# Substitutions in an antibody Fv designed against a YlxR domain-containing protein

The target was a YlxR domain-containing protein from Pseudobutyrivibrio.

Target sequence: MTGKVLPLRKCVACGQMIPKDQLFRVVRVDGKVQLDLSQKAQGRGAWVCKNPQCVALAEKKKSFNRAFKTPVSEEVINSIKMELENGSR

Starting Fv, numbered sequentially along each chain: VH: QVQLVQSGAEVKKPGSSVKVSCKASGGDFDISVISWVRQAPGQGLEYLGWILPVASLTKYNEKFKGRVTITADKSTSTAYMELSSLRSEDTAVYYCARDDFVPGPPFGLDYWGQGTMVTVSS VL: DVVMTQSPLSLPVTLGQPASISCRSSQSLLLSYGNNYLYWFQQRPGQSPRRLIYKASNRDSGVPDRFSGSGSGTDFTLKISRVEAEDVGVYYCMQSIQWPLTFGQGTKLEIK

Co-folded model of the target and the binder:
């Protein structure tokens, strides 16, 4: 069997439509913007490729600030970087 | 056109360290991923780790038990790999390789340097 | 670590004949939309590796169309439809789905 068909989401850094299993999700819940590793949190999400280059571009361009139209804590980008450094991928 | 030019061959004694340089031209060094791969004589390829220079973000293959350090100097578009506590088993050609920006998971290793021979002998 | 196993390890081929190299992974390299994170490299004698195929079946620019990649999941094949003298070298598969990135042992292609 070929791979699953998963919903596509737009990466905030590169602008490409990417299957969601290849993206990190960030969500705003009750005014707080945070990394959503489960991808199950309620709310509208913004997405970035599981790719160090896209994460660095999202940081440089303040892509999550634009996506949520609010200042976004540095902790959000740092948590994504930790997933890149320490994750199995 | 992307090019990667590495420093020259080195002969080292056991217990010492070696630092190999990889100067990149073409493309955007800051957002490129630079990887390091080695090949012992007559053997296959072994991945050491990578750096993203703009973020100083690195990841290392734990097989090397913290003996590998990868750094970058943005002002000279140069990445470095340092291997410490050298053993004869570390004798190999060391390659840098580069990933330009590509959507999705990275690490395709599309551009390679010419390689740097490191010989560890008493 | 994901173990990548190539066969054969030595492949003598008559000039102009087809060649086929197998790569098997210890776990699936397949993600959504048919994306297999499997790559093929050619290392000619005395040279650094050169990428031929990315994501199992996509030829890099400048790679002759006699090279093709196929397969999915855990079983992959690199084919050369008509071997030329310049194709001599060692061919490696590599996976990029799980850290650390790992290579197959290599297949040495020779003209007999």
């Amino acid at each position: 069997m070929t791979g699953k068909v998963l919903p596509l989401r737009k990466c905030v850094a590169c602008g490409q439509m990417i299957p969601k299993d290849q993206l990190f999700r960030v969500v705003r819940v009750d005014g707080k913007v945070q990394l959503d590793l489960s991808q199950k949190a309620q709310g509208r999400g913004a997405w970035v490729c599981k790719n160090p280059q896209c994460v660095a571009l999202a940081e440089k361009k303040k892509s999550f600030n634009r996506a949520f139209k609010t200042p976004v804590s540095e902790e959000v980008i740092n948590s994504i970087k930790m997933e890149l450094e320490n994750g199995s991928r | 056109q992307v090019q990667l030019v590495q420093s020259g061959a080195e002969v080292k004694k056991p217990g010492s360290s070696v630092k190999v340089s990889c100067k990149a031209s073409g493309g955007d060094f800051d957002i490129s991923v630079i990887s390091w791969v080695r090949q012992a004589p007559g053997q296959g390829l072994e991945y050491l780790g990578w750096i993203l220079p703009v973020a100083s973000l690195t990841k290392y293959n734990e097989k090397f038990k913290g003996r590998v350090t990868i750094t970058a100097d943005k002002s000279t578009s140069t990445a470095y790999m340092e291997l410490s506590s050298l053993r004869s088993e570390d004798t190999a050609v060391y390659y840098c390789a580069r990933d330009d920006f590509v959507p999705g998971p990275p690490f395709g290793l599309d551009y390679w340097g010419q390689g740097t021979m490191v010989t560890v002998s008493s | 670590d994901v173990v990548m196993t190539q066969s054969p390890l030595s492949l003598p081929v008559t000039l102009g004949q087809p060649a086929s190299i197998s790569c098997r992974s210890s776990q699936s390299l397949l993600l959504s939309y048919g994306n297999n994170y499997l790559y093929w490299f050619q290392q000619r004698p005395g040279q650094s590796p050169r990428r031929l195929i990315y994501k199992a079946s996509n030829r890099d620019s400048g790679v002759p169309d006699r090279f093709s990649g196929s397969g999915s999941g855990t079983d992959f094949t690199l084919k050369i439809s008509r071997v030329e003298a310049e194709d001599v070298g060692v061919y490696y598969c590599m996976q990029s789905i799980q850290w650390p990135l790992t290579f197959g042992q290599g297949t040495k292609l020779e003209i007999k």

All structures and outcomes were computed rather than measured, with each effect judged by comparing predicted interfaces.

1. The first candidate combined heavy-chain V33E with light-chain I97W and ranked worse than the start, which remained the working design. The valine had rested against target Q53, while the isoleucine had only grazed target R89. No reliable complex was obtained, so the loss could not be traced to either the new charge or the added bulk.

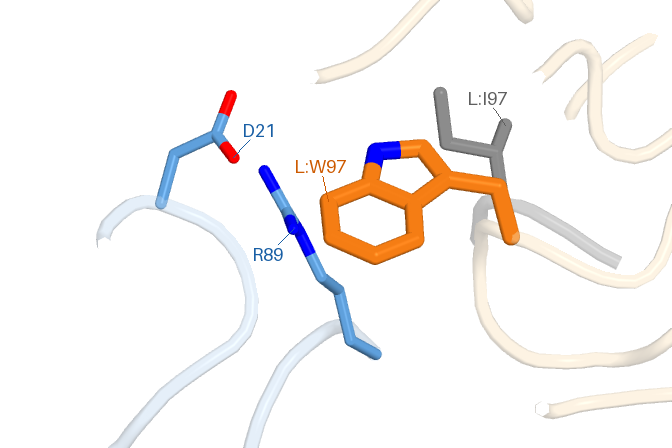
Light-chain I97W is overlaid on the earlier pose near target D21 and R89, with the old side chain gray, the new one orange and target residues blue. In every panel, a dashed line is a polar contact in that particular model; the text counts only contacts that most of the models share.

2. Heavy-chain P105T with light-chain S32V was predicted to weaken binding. The proline had lain against target Q22, and the serine had touched target L6 and P19 and hydrogen-bonded to D21. Valine has no hydroxyl to offer a carboxylate, and threonine may have loosened CDR-H3, but the candidate's placement was too uncertain to test either idea.

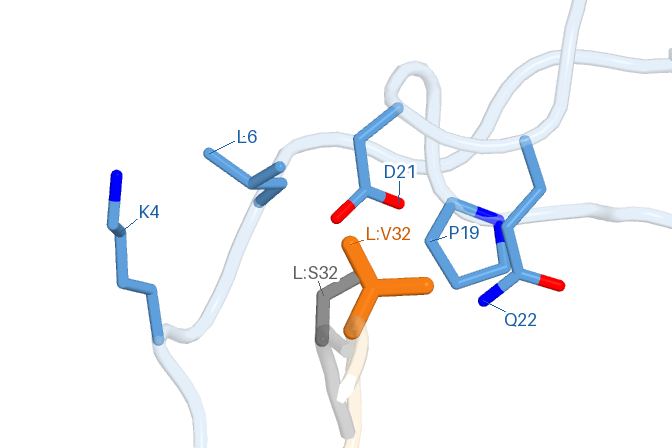
Light-chain S32V is overlaid on the earlier pose beside target L6, P19 and D21.

3. Heavy-chain L57F, made alone, was computed to be unfavorable. This CDR-H2 leucine had fitted against K81, L84 and E85 on a target helix. The model could not place the new Fv with confidence, leaving no contacts to explain why the ring fared worse in this setting.

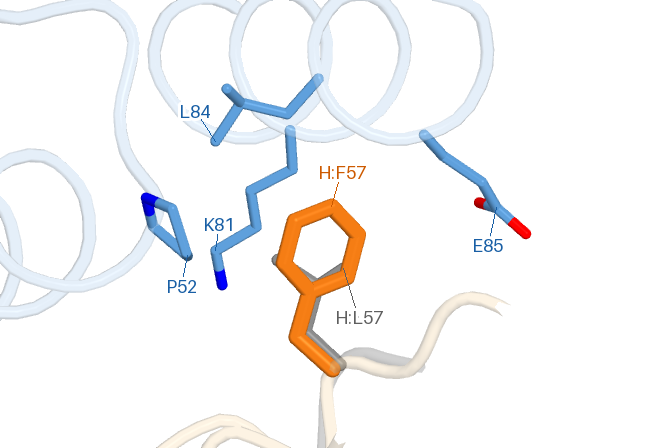
Heavy-chain L57F is shown with target K81, L84 and E85.

4. A candidate carrying heavy-chain P103S and light-chain Y33R ranked far worse. The proline had met target C14 and Q16. The tyrosine had covered target V5, L6, L8 and P19 and hydrogen-bonded to the L6 backbone. No dependable pose emerged. A more flexible CDR-H3 and a positive charge near the target's basic N-terminal stretch were both plausible causes.

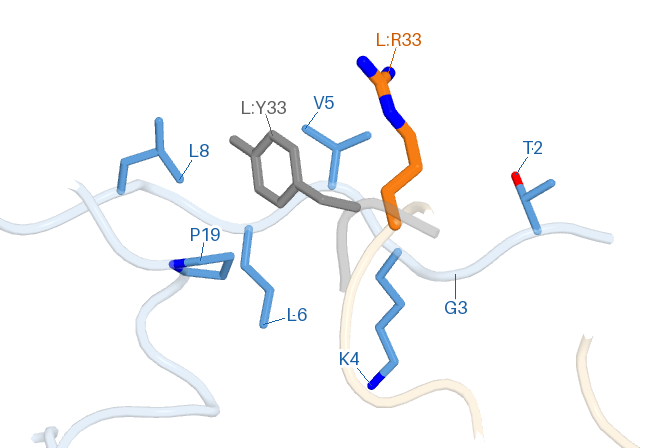
Light-chain Y33R is overlaid on the earlier pose near target V5, L6, L8 and P19.

5. With heavy-chain V33Y and G104D, the Fv was predicted to bind much more weakly. The valine had contacted target Q53, and the glycine backbone had hydrogen-bonded to target N51. Both replacements were larger and may have crowded this short target segment, although no trustworthy structure was available to show it.

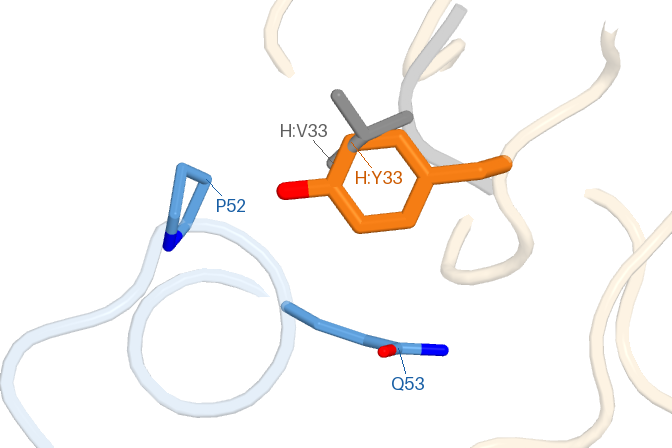
Heavy-chain V33Y appears beside target P52 and Q53.

6. Heavy-chain V33I ranked better and entered the working design. Valine had reached only target Q53, whereas isoleucine also reached P52. Nearby, heavy-chain I31 gained packing against target Q53, while heavy-chain F101 lost target C14. One extra methylene apparently improved the fit at the start of the target helix, without the charge of glutamate or the bulk of tyrosine.

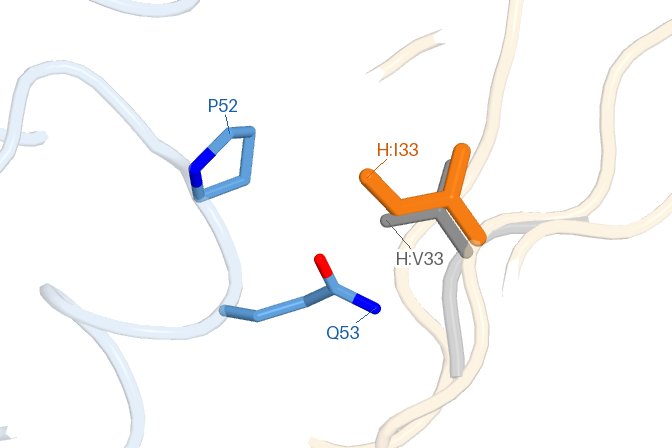
Heavy-chain V33I is shown with target P52 and Q53.

7. The pairing of heavy-chain F101Q and G104H was computed to be unfavorable. Phenylalanine had pressed against target Q53 and C54, but glutamine only brushed Q53. Histidine found target I18 and C49, yet the backbone hydrogen bond to target N51 disappeared. Heavy-chain D99 also lost its bond to target Q53, and heavy-chain I31 and P103 lost some packing. The new contacts seemed a poor exchange for those that had positioned CDR-H3.

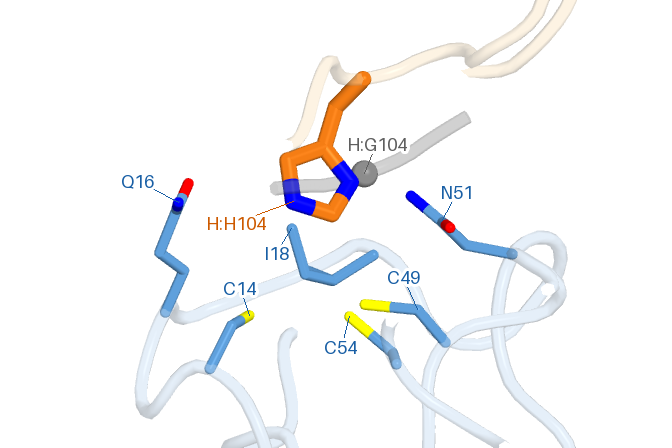
Heavy-chain G104H is drawn among target I18, C49 and N51.

8. Heavy-chain K59L together with G104N was predicted to weaken binding. Lysine had hydrogen-bonded to the backbone of target L84, G87 and R89, a role suited to an amine facing exposed carbonyls at a helix end. Leucine kept only the packing against target E85, and asparagine made no lasting contact where glycine had bonded to target N51. Either loss could have been responsible.

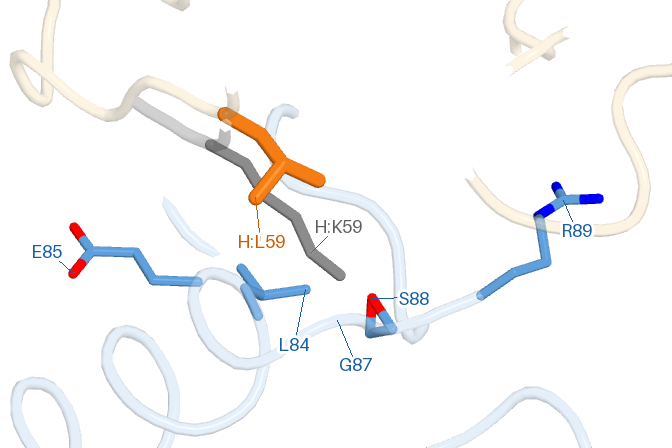
Heavy-chain K59L appears with target L84, E85, G87 and R89.

9. Light-chain L30Y and Y33P left the ranking about level and were not kept. Light-chain position 30 shifted from target T2 and G3 to M1. Proline retained target P19 but gave up V5, L8 and hydrogen bonds to the K4 and L6 backbone. Light-chain S32 exchanged its bond to target D21 for one to Q22. Such tolerance suggested that contacts with the target's N-terminus contributed little.

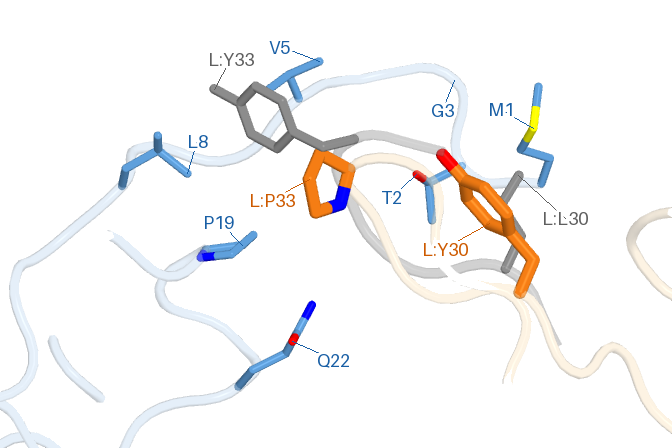
Light-chain L30Y and Y33P are shown near target M1, T2, V5, L8 and P19.

10. The single substitution heavy-chain S32R ranked far worse. Serine had scarcely touched target Q53, but it lay between two CDR-H1 residues that both engaged that glutamine. A long, charged side chain may have disrupted the loop's fit, though the predicted complex was too uncertain to confirm this.

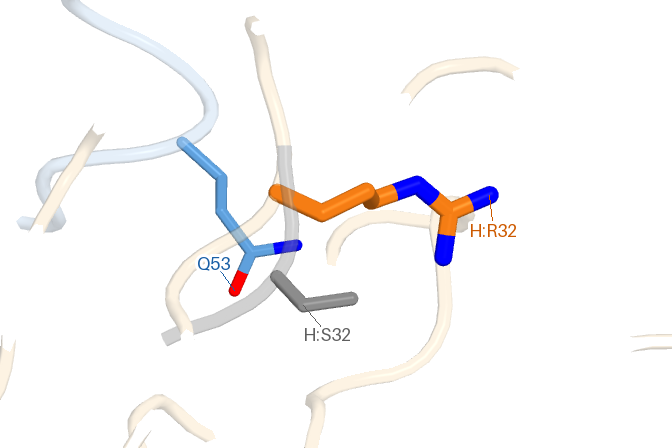
Heavy-chain S32R is drawn beside target Q53.

11. Heavy-chain P103S and P106F were computed to be strongly unfavorable together. The first proline had contacted target C14 and Q16, and the second target N51. No convincing pose was found. Because proline restricts the backbone, these residues may have held CDR-H3 in shape. P103S had now accompanied two large losses, though never as the only substitution.

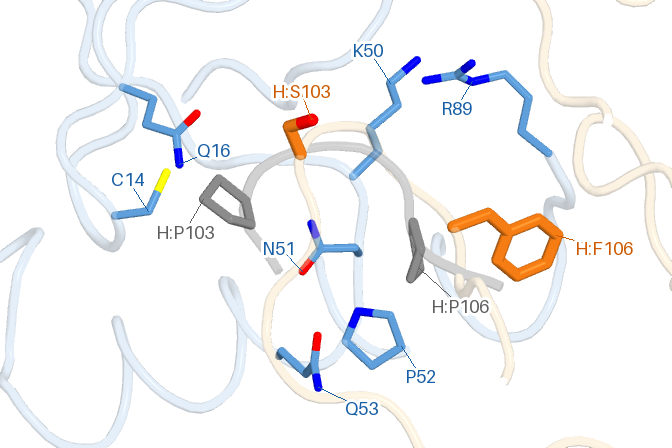
Heavy-chain P103S and P106F appear with target C14, Q16 and N51.

12. The candidate bearing heavy-chain I31H was predicted to bind more weakly. Histidine preserved the backbone hydrogen bond to target Q53 but lost isoleucine's packing against it. A new bond from the heavy-chain T58 backbone to target E85 did not compensate, which implied that side-chain fit mattered at this CDR-H1 position.

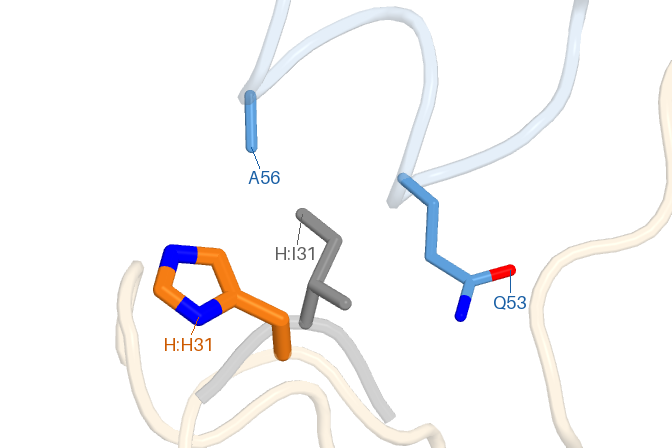
Heavy-chain I31H is shown near target Q53 and A56.

13. Heavy-chain A55W with L57F was predicted to strengthen binding, and both were carried forward. Alanine had made no stable contact. Tryptophan bridged two target helices, touching P52, V55, A56, K81 and L84 and hydrogen-bonding to E59, a setting suited to its broad ring and polar NH. Phenylalanine kept leucine's contacts with target K81 and E85. Heavy-chain D28 gained a salt bridge to target K60, heavy-chain I31 moved its packing from target Q53 to A56, and heavy-chain L52 and K59 lost some packing. Since L57F alone had ranked worse in an earlier background, tryptophan was the likelier source of the gain.

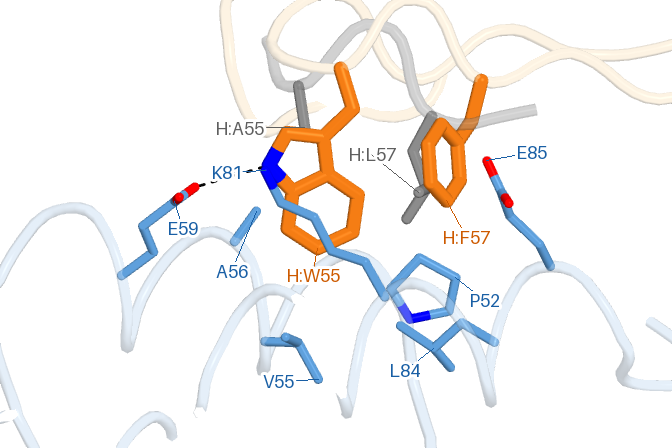
Heavy-chain A55W and L57F are drawn with target P52, V55, A56, E59, K81, L84 and E85.

14. Heavy-chain F101L and light-chain Y33D ranked better and joined the working design. Leucine only skimmed target Q53, where phenylalanine had covered target Q53, C54 and L57. Aspartate kept target P19 but lost L8. These diminished contacts did not explain the gain. A negative charge may have suited the basic target, but no new salt bridge appeared.

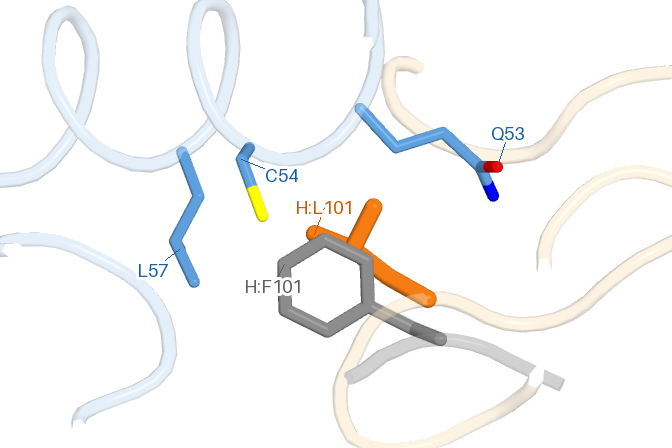
Heavy-chain F101L appears beside target Q53, C54 and L57.

15. Light-chain L31D plus Y37W was computed to be unfavorable. Aspartate replaced packing against target Q22 with a hydrogen bond, and tryptophan lost tyrosine's marginal contact with target R89. Heavy-chain K59 added a bond to the target S88 backbone. The new bonds may not have repaid the cost of desolvating a carboxylate or housing a larger ring.

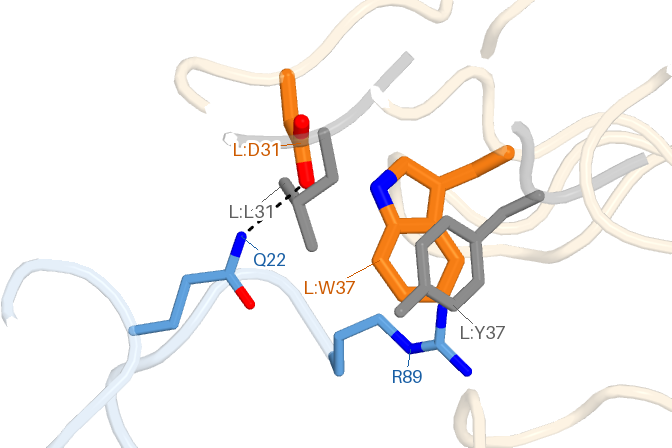
Light-chain L31D and Y37W are shown with target Q22 and R89.

16. Heavy-chain V102L left predicted binding essentially unchanged, and valine stayed. Leucine retained target C14 and C54 and added target A13 and L57, while the heavy-chain D100 backbone gained a hydrogen bond to target Q53. Wider coverage of this hydrophobic patch apparently brought no net benefit.

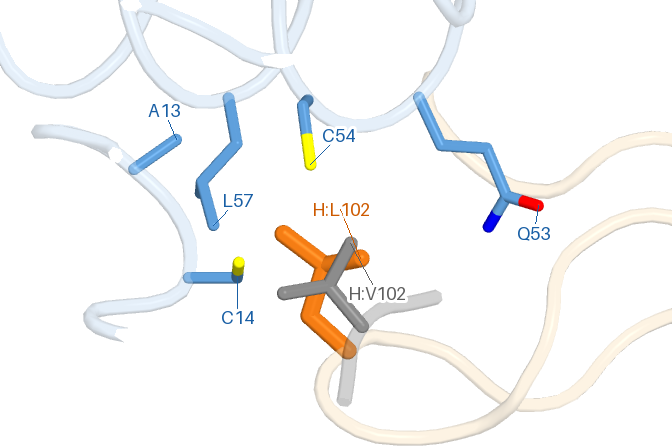
Heavy-chain V102L is drawn among target A13, C14, C54 and L57.

17. Heavy-chain D28I with W55V was predicted to weaken binding greatly. Aspartate had paired with target K60, and tryptophan had spanned the two target helices and bonded to E59. Isoleucine cannot form a salt bridge, and valine lacks the indole's reach and NH. The candidate had no reliable pose, and the two effects could not be separated.

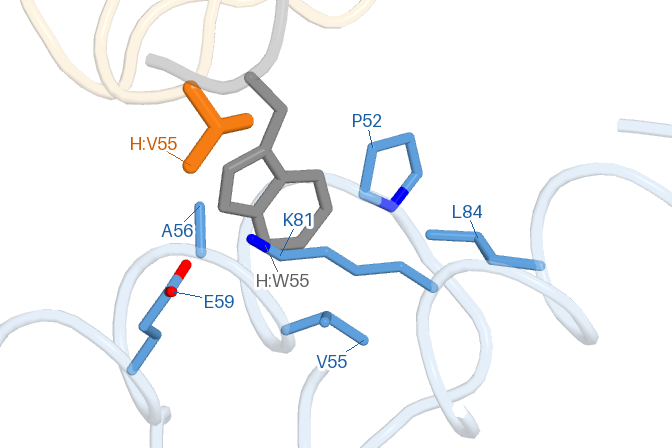
Heavy-chain W55V appears with target P52, V55, E59, K81 and L84.

18. With heavy-chain I31Y and D99T, the candidate was predicted to bind more tightly and became the working design. Isoleucine had touched target A56 and L57. Tyrosine lay against target A56 and K60 and made a backbone hydrogen bond to Q53. Threonine preserved aspartate's backbone bond to target Q53. The ring, longer than the histidine tried earlier, may have benefited from lying along the lysine, but removing the aspartate's charge could also have contributed.

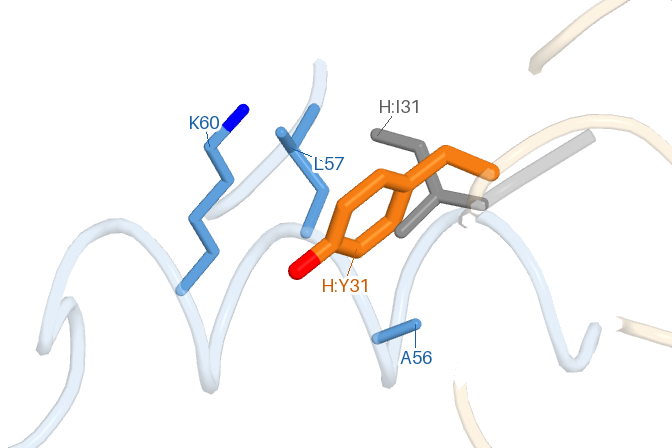
Heavy-chain I31Y is shown beside target A56, L57 and K60.

Candidate 18 was the best overall, ranking far better than the start with a confidently predicted interface. It carried heavy-chain I31Y, V33I, A55W, L57F, D99T and F101L, along with light-chain Y33D.

Final sequence: VH: QVQLVQSGAEVKKPGSSVKVSCKASGGDFDYSIISWVRQAPGQGLEYLGWILPVWSFTKYNEKFKGRVTITADKSTSTAYMELSSLRSEDTAVYYCARTDLVPGPPFGLDYWGQGTMVTVSS VL: DVVMTQSPLSLPVTLGQPASISCRSSQSLLLSDGNNYLYWFQQRPGQSPRRLIYKASNRDSGVPDRFSGSGSGTDFTLKISRVEAEDVGVYYCMQSIQWPLTFGQGTKLEIK

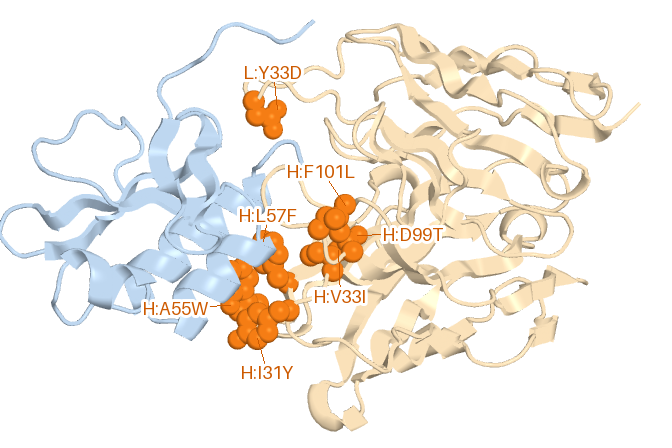
The whole final complex is shown with the target pale blue, the binder pale orange and the side chains that differ from the start as orange spheres.

The predictions favored a heavy-chain grip on the target segment from N51 to K60 and on the neighboring helix bearing K81 and L84. On the heavy chain, this meant a medium-sized aliphatic residue at 33, tryptophan at 55 between the helices, tyrosine at 31 and an acid at 28 facing target K60, and lysine at 59 bonding to the target's C-terminal backbone. The better-ranked designs also kept backbone hydrogen bonds from heavy-chain 99 and G104 to target Q53 and N51, together with the CDR-H3 prolines. Of the retained substitutions, only V33I showed its benefit in isolation.

On the light chain, the favored design kept L31 against target Q22, S32 bonded to target D21 and W99 along the target's C-terminus, while position 33 did not need an aromatic ring. The predictions disfavored arginine at heavy-chain 32 and histidine at heavy-chain 31. They also disfavored paired substitutions that put glutamate or tyrosine at heavy-chain 33 or arginine at light-chain 33, or that replaced heavy-chain W55, K59, G104 or a CDR-H3 proline.